# A nanobody against a bacterial cold shock domain

How can a binder cover a surface where greasy side chains lie right beside charged ones? That was the problem posed by this site on a bacterial cold shock domain-containing protein, where valines and leucines share a few strands and loops with aspartates and arginines.

The target sequence: MFDAVVVSFDEARGDGLLRDDRGRDYYFHCVHIADGTRLIDAGALVSARRAVGLRGRDEATDVVKL

The starting nanobody: EVQLVESGGGLVQPGGSLTLSCAASGSSISSFILAWYRQAPGKKRELVAGITPVGSPFYMDSVKGRFTISRDNAKNSVYLQMNSLRAEDTAVYYCAAFRLRGGSASAYWGQGTLVTVSS

The structures here were computed rather than measured, so take every effect on binding as a prediction. Numbering runs sequentially along each chain, without an antibody scheme.

At the start, the nanobody's Ile33, in CDR1, rested on target Val5. CDR2 lay along target Val5, Val7, Arg19, Asp21 and Arg22, while CDR3 covered Asp3, Ala4, Leu45 and Leu66. The framework met the target's Asp41 to Gly43. Each mutant was built on, and compared with, the best design so far, which I will call the baseline.

1. Checked in silico, Ile33Asn/Ser56Ile looked like a large downgrade. Ile33 had lain against target Val5, and Ser56 had hydrogen-bonded to target Arg19, but the mutant could not be placed reliably. Making a greasy contact polar and a polar one greasy may have hurt twice, though we cannot divide the blame.

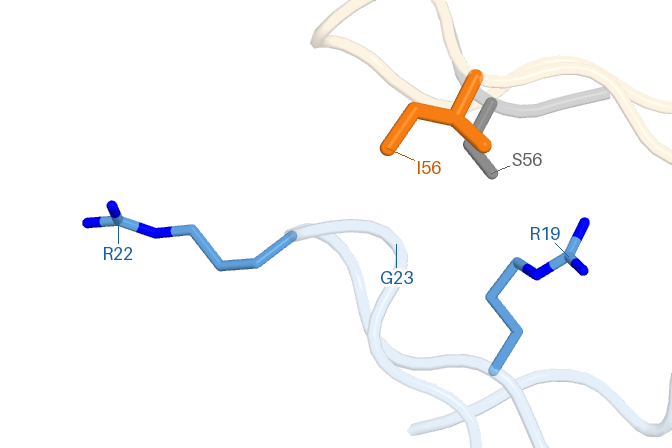
Ser56Ile beside target Arg19, Arg22 and Gly23, with the old side chain in gray, the new one in orange and target residues in blue. The close-ups each come from a single predicted structure, whose polar contacts are dashed; the text follows the consensus of the predictions, so the two can differ.

2. Introduced into the baseline, Gly102Ser produced essentially no change in predicted binding. This CDR3 position hydrogen-bonded to target Asp3 through its backbone, which serine did too. The starting design stayed.

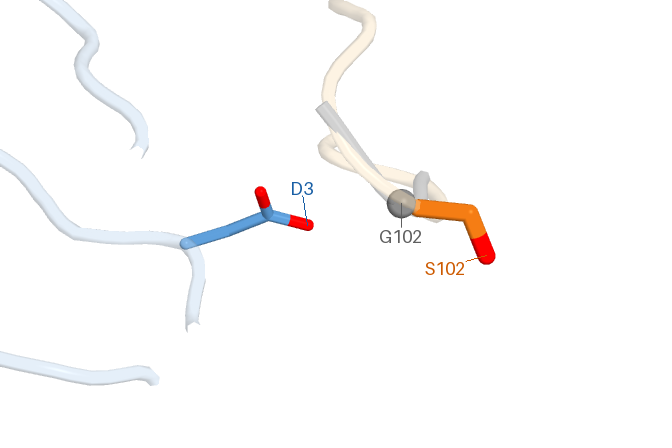
Gly102Ser beside target Asp3.

3. The predicted outcome for Ile33Phe/Ser56Arg, against the baseline, was a gain. Phe33 kept target Val5 and extended to Arg19. Arg56 formed a salt bridge with target Asp25 and a hydrogen bond to the Gly23 backbone, although it brought its positive charge near Arg19. Backbone bonds from the binder's Pro57 and Gly102 dropped out. Either larger side chain could have supplied the benefit, and both were carried forward.

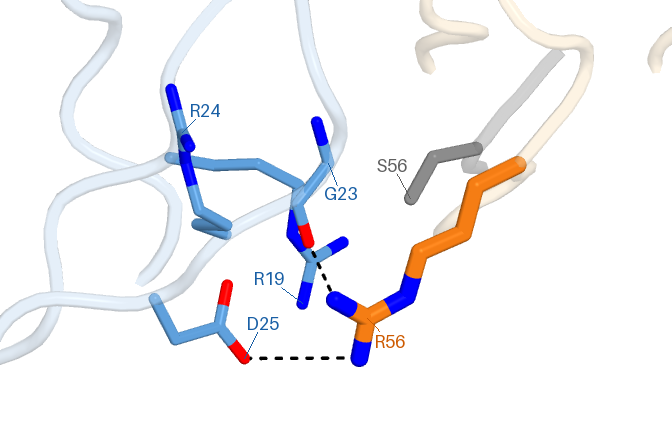
Ser56Arg with target Arg19, Gly23, Arg24 and Asp25.

4. In silico, Arg56Ser/Ala105Val looked like an upgrade. The restored serine gave up the bridge to target Asp25, but hydrogen-bonded to Arg19 and removed the like-charge pairing. In CDR3, Ala105 had touched target Asp3 and Leu45, whereas valine met Leu45 and Leu66, natural partners for a branched hydrocarbon. The binder's Phe33 also gained target Asp20 and Asp21, while framework Tyr37 and Lys44 lost their contacts. Neither swap can take sole credit, and both entered the baseline.

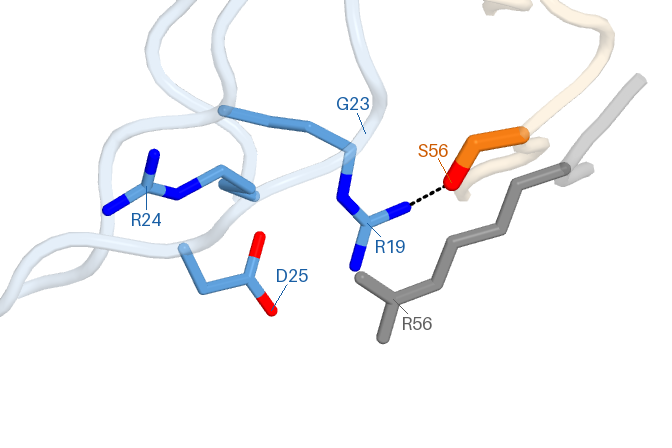
Arg56Ser with target Arg19, Gly23, Arg24 and Asp25.

5. Put into that baseline, Gly102Ser/Gly103Ser produced a large loss in modelled binding. Both glycines had been making backbone hydrogen bonds to target Asp3. Now Ser102 only grazed Asp3, and Ser103 only grazed target Leu66. Since serine at 102 had been tolerated earlier, the loop may need glycine at 103, or at least one of the pair, to bend into place.

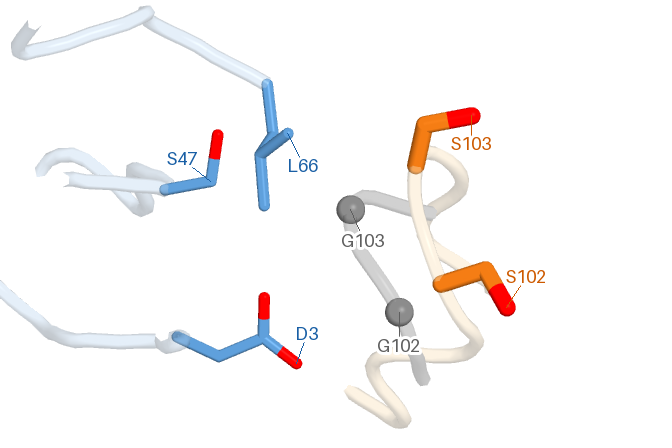
Gly102Ser/Gly103Ser with target Asp3, Ser47 and Leu66.

6. For Thr52Asp, the computed result relative to the baseline was a large gain. Threonine, in CDR2, had simply leaned on target Arg19; aspartate kept that contact and added a salt bridge. The binder's Ser56 and Pro57 each gave up a hydrogen bond to Arg19, but Phe33 settled against it, and framework Tyr37 and Lys44 recovered their bonds to target Gly43 and Asp41. This swap came alone, and charge pairing is its likeliest explanation. Asp52 joined the baseline.

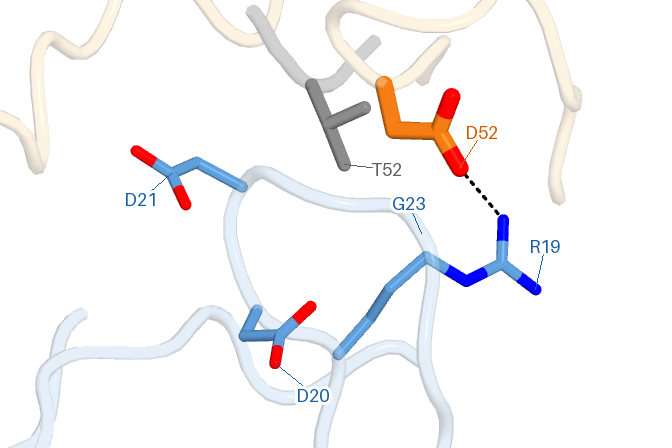
Thr52Asp with target Arg19, Asp20, Asp21 and Gly23.

7. When modelled, Phe33Asp/Val105Ala looked like a severe downgrade. Phe33 had spanned target Val5, Arg19, Asp20 and Asp21, and Val105 had covered target Asp3, Leu45 and Leu66. No dependable complex emerged. Both swaps removed hydrophobic surface, and the new carboxylate may also have been repelled by the target's neighboring aspartates.

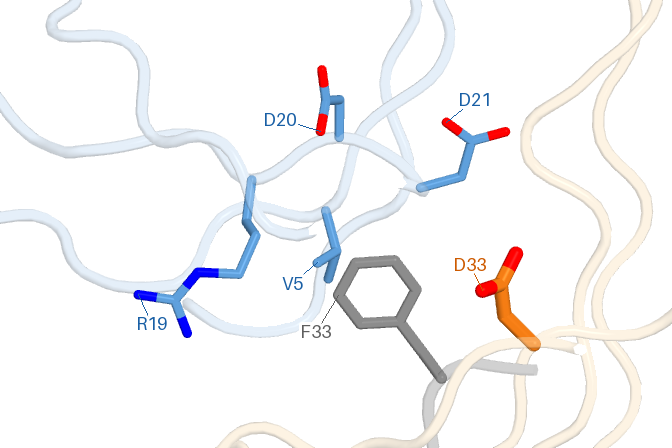
Phe33Asp with target Val5, Arg19, Asp20 and Asp21.

8. On its own, Val105Asn lowered the baseline's predicted binding. Where valine had sat against target Asp3, Leu45 and Leu66, asparagine merely brushed the leucines. The binder's Gly102 gained a backbone bond to Asp3, but apparently that did not pay for putting an amide on a hydrocarbon patch.

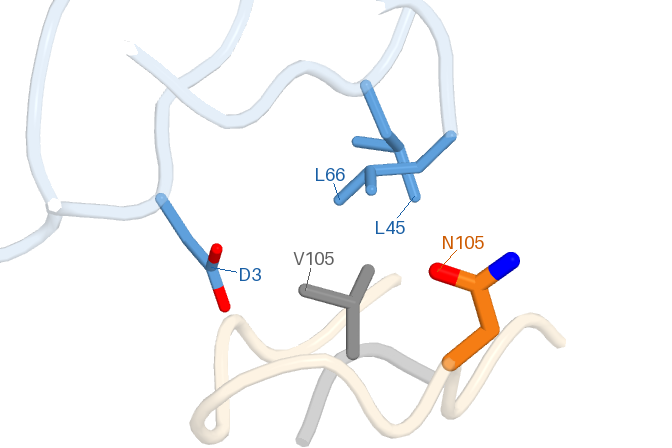
Val105Asn with target Asp3, Leu45 and Leu66.

9. Compared with the baseline, the prediction for Asp52Val/Val105Ala was a heavy loss. Val52 still touched target Arg19 but had no charge to offer it, and Ala105 kept only target Leu66. New backbone bonds from the binder's Val54 to target Asp21 and Gly23 did not compensate. The missing salt bridge and the thinner packing may both have mattered.

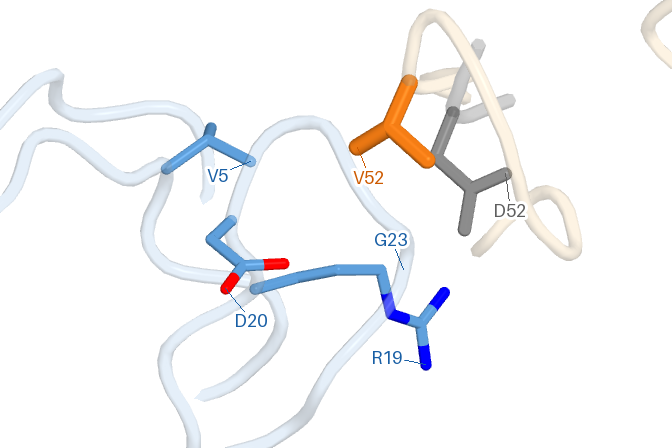
Asp52Val with target Val5, Arg19, Asp20 and Gly23.

10. Checked computationally, Phe33Tyr looked like a major step down. Phenylalanine had fitted against target Val5 and Arg19 through Asp21, yet one added hydroxyl left the binding arrangement uncertain. Perhaps that spot lacked room for it, but there were no trustworthy new contacts to confirm this.

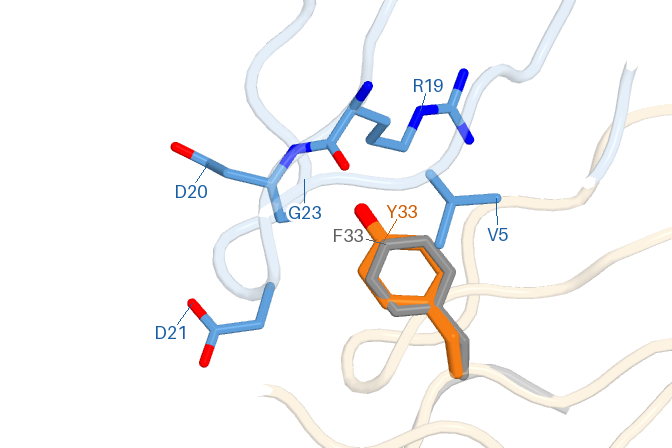
Phe33Tyr, laid onto the earlier design's pose, with target Val5, Arg19, Asp20, Asp21 and Gly23.

11. Built into the baseline, Phe58Ile/Arg101Glu caused a steep fall in expected binding. Phe58, in CDR2, had covered target Val7, and Arg101, in CDR3, had sat near target Arg22. Reversing that charge might sound helpful, but the mutant found no convincing placement. The lost ring, or an extra acid near the target's aspartates, could have been responsible.

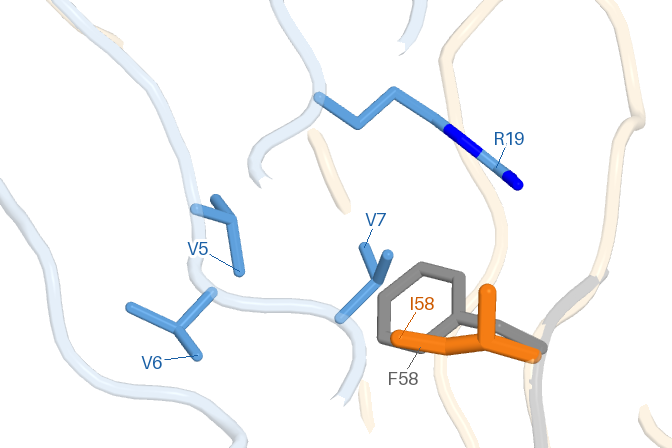
Phe58Ile, laid onto the earlier design's pose, with target Val5, Val6, Val7 and Arg19.

12. The modelled outcome for Asp52Phe, set against the baseline, was a large loss. The new ring spread over target Val5, Arg19, Asp20 and Asp21, but the salt bridge vanished and the binder's Phe33 lost the last three of those residues. The two rings seem to have competed for one surface.

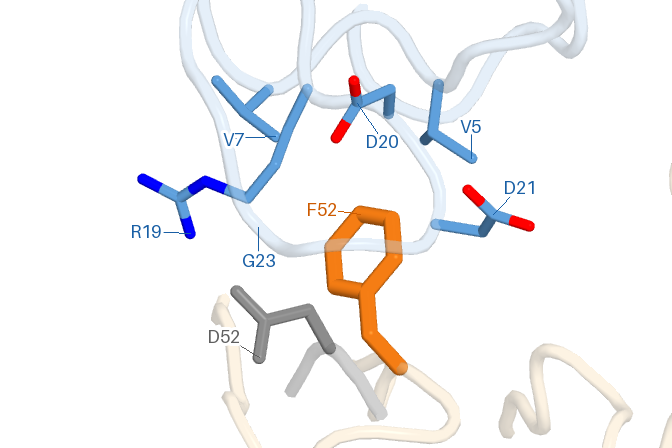
Asp52Phe with target Val5, Val7, Arg19, Asp20, Asp21 and Gly23.

13. In silico, Phe33Tyr/Asp52Ile looked like a much poorer binder. Tyr33 kept target Val5 and Asp21, hydrogen-bonded to the latter's backbone and reached Leu45, but left Arg19 and Asp20. Ile52 touched target Arg19 without a salt bridge. Tyrosine had already fared badly alone, so the missing charge need not be the whole story.

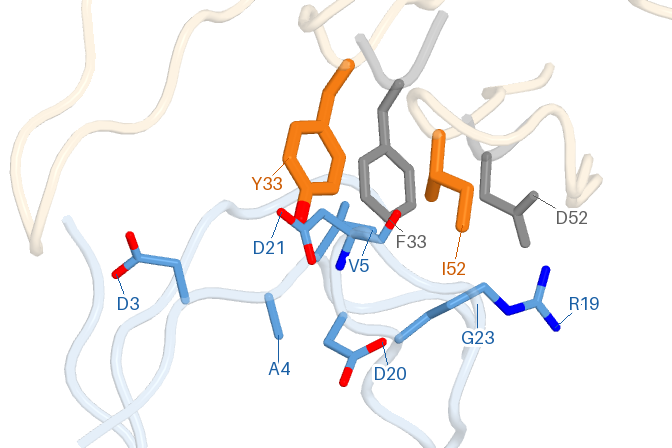
Phe33Tyr/Asp52Ile with target residues including Val5, Arg19, Asp20 and Asp21.

14. Introduced into the baseline, Arg101Trp produced a loss in predicted binding. It removed the positive charge near target Arg22 and made a backbone hydrogen bond to target Asp3. Other contacts came and went, with the binder's Met60 leaving target Ala42 and Val105 leaving Asp3. These changes do not clearly explain the result.

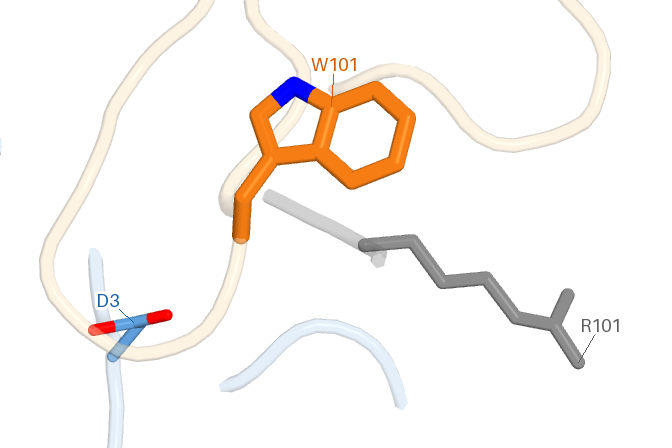
Arg101Trp beside target Asp3, with the old binder laid onto the new pose.

15. For Val54Gln/Ser104Asn, the computed comparison with the baseline was a wash. Gln54 kept valine's contact with target Arg22 and added hydrogen bonds to the backbones of Asp21 and Gly23. Ser104 had scarcely reached target Asp3, and Asn104 had no lasting partner. The new bonds may only have replaced bonds to water. Neither swap was kept.

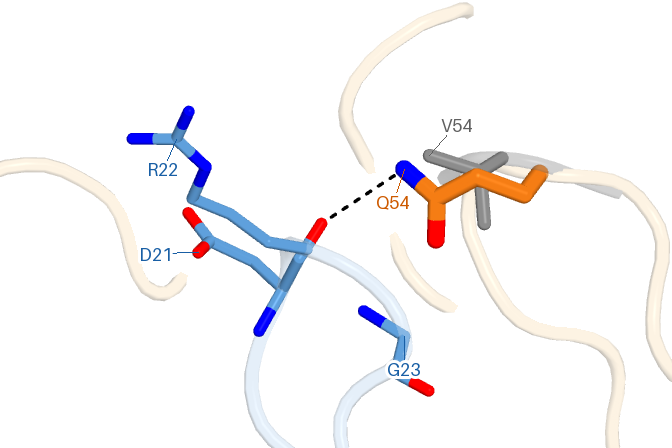
Val54Gln with target Asp21, Arg22 and Gly23.

16. Once modelled, Phe33Asn looked like a large downgrade. Without the ring that had covered target Val5 and Arg19 through Asp21, the nanobody had no well-defined position. Asparagine was probably too small and polar for that spot.

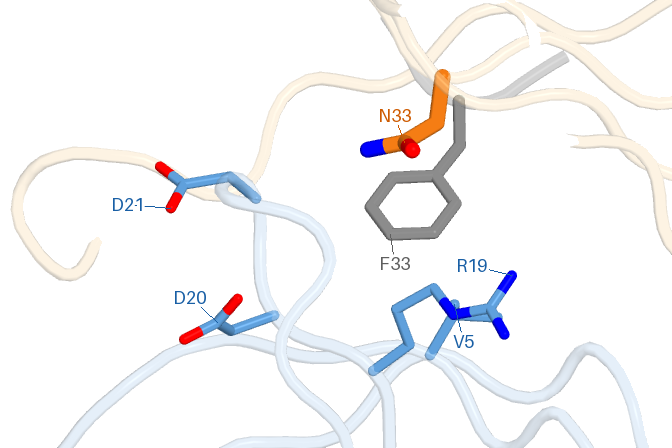
Phe33Asn with target Val5, Arg19, Asp20 and Asp21.

17. Added to the baseline, Pro57Trp/Phe98Met sharply reduced predicted binding. Pro57, in CDR2, had only skimmed target Arg19, while Phe98, in CDR3, had rested on target Leu45. The mutant gave no reliable complex. Losing proline's rigidity or trading a flat ring for a flexible chain could each have contributed.

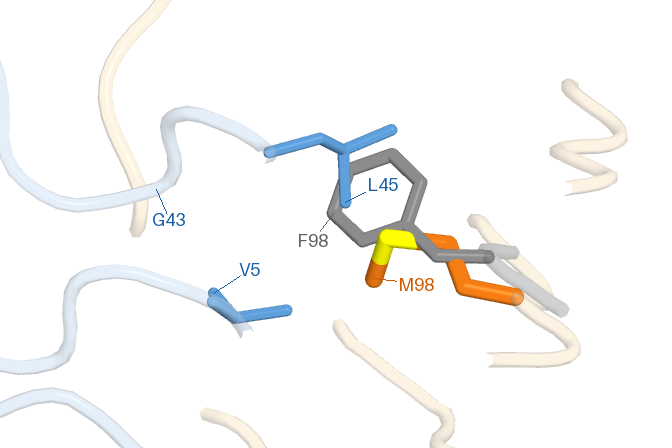
Phe98Met with target Val5, Gly43 and Leu45.

The best design overall was therefore mutant 6, carrying Ile33Phe/Thr52Asp/Ala105Val, and it was predicted to bind far better than the start, with a confidently modelled interface.

Its sequence: EVQLVESGGGLVQPGGSLTLSCAASGSSISSFFLAWYRQAPGKKRELVAGIDPVGSPFYMDSVKGRFTISRDNAKNSVYLQMNSLRAEDTAVYYCAAFRLRGGSVSAYWGQGTLVTVSS

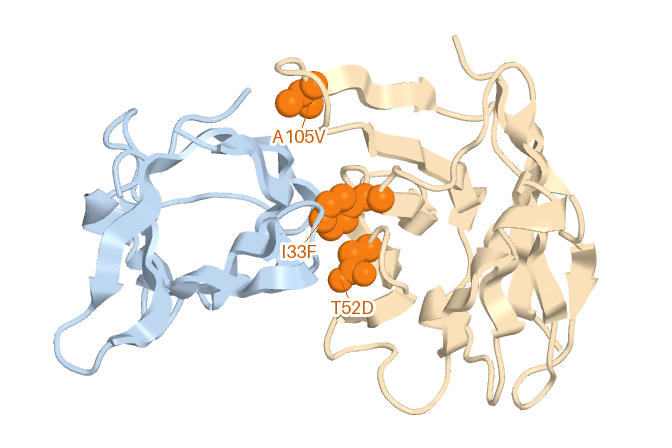
The whole final complex, with the target in pale blue, the binder in pale orange and the Ile33Phe/Thr52Asp/Ala105Val side chains as orange spheres.

So what does this target want? The predictions favor aspartate at binder position 52, paired with target Arg19, and phenylalanine at 33, lying across target Val5 and Arg19 through Asp21. At 105 they favor a compact hydrophobic side chain, such as valine, against target Leu45 and Leu66. Asp52 has the cleanest evidence, since Phe33 and Val105 each arrived alongside another swap.

More tentatively, they favor keeping the binder's Phe58 over target Val7, Phe98 over target Leu45, Arg101 despite its positive neighbor, and glycine's flexibility in CDR3 near target Asp3. They argue against polar groups at 33, even tyrosine's hydroxyl, against hydrophobic replacements at 52, against an amide at 105, and against turning both Gly102 and Gly103 into serine.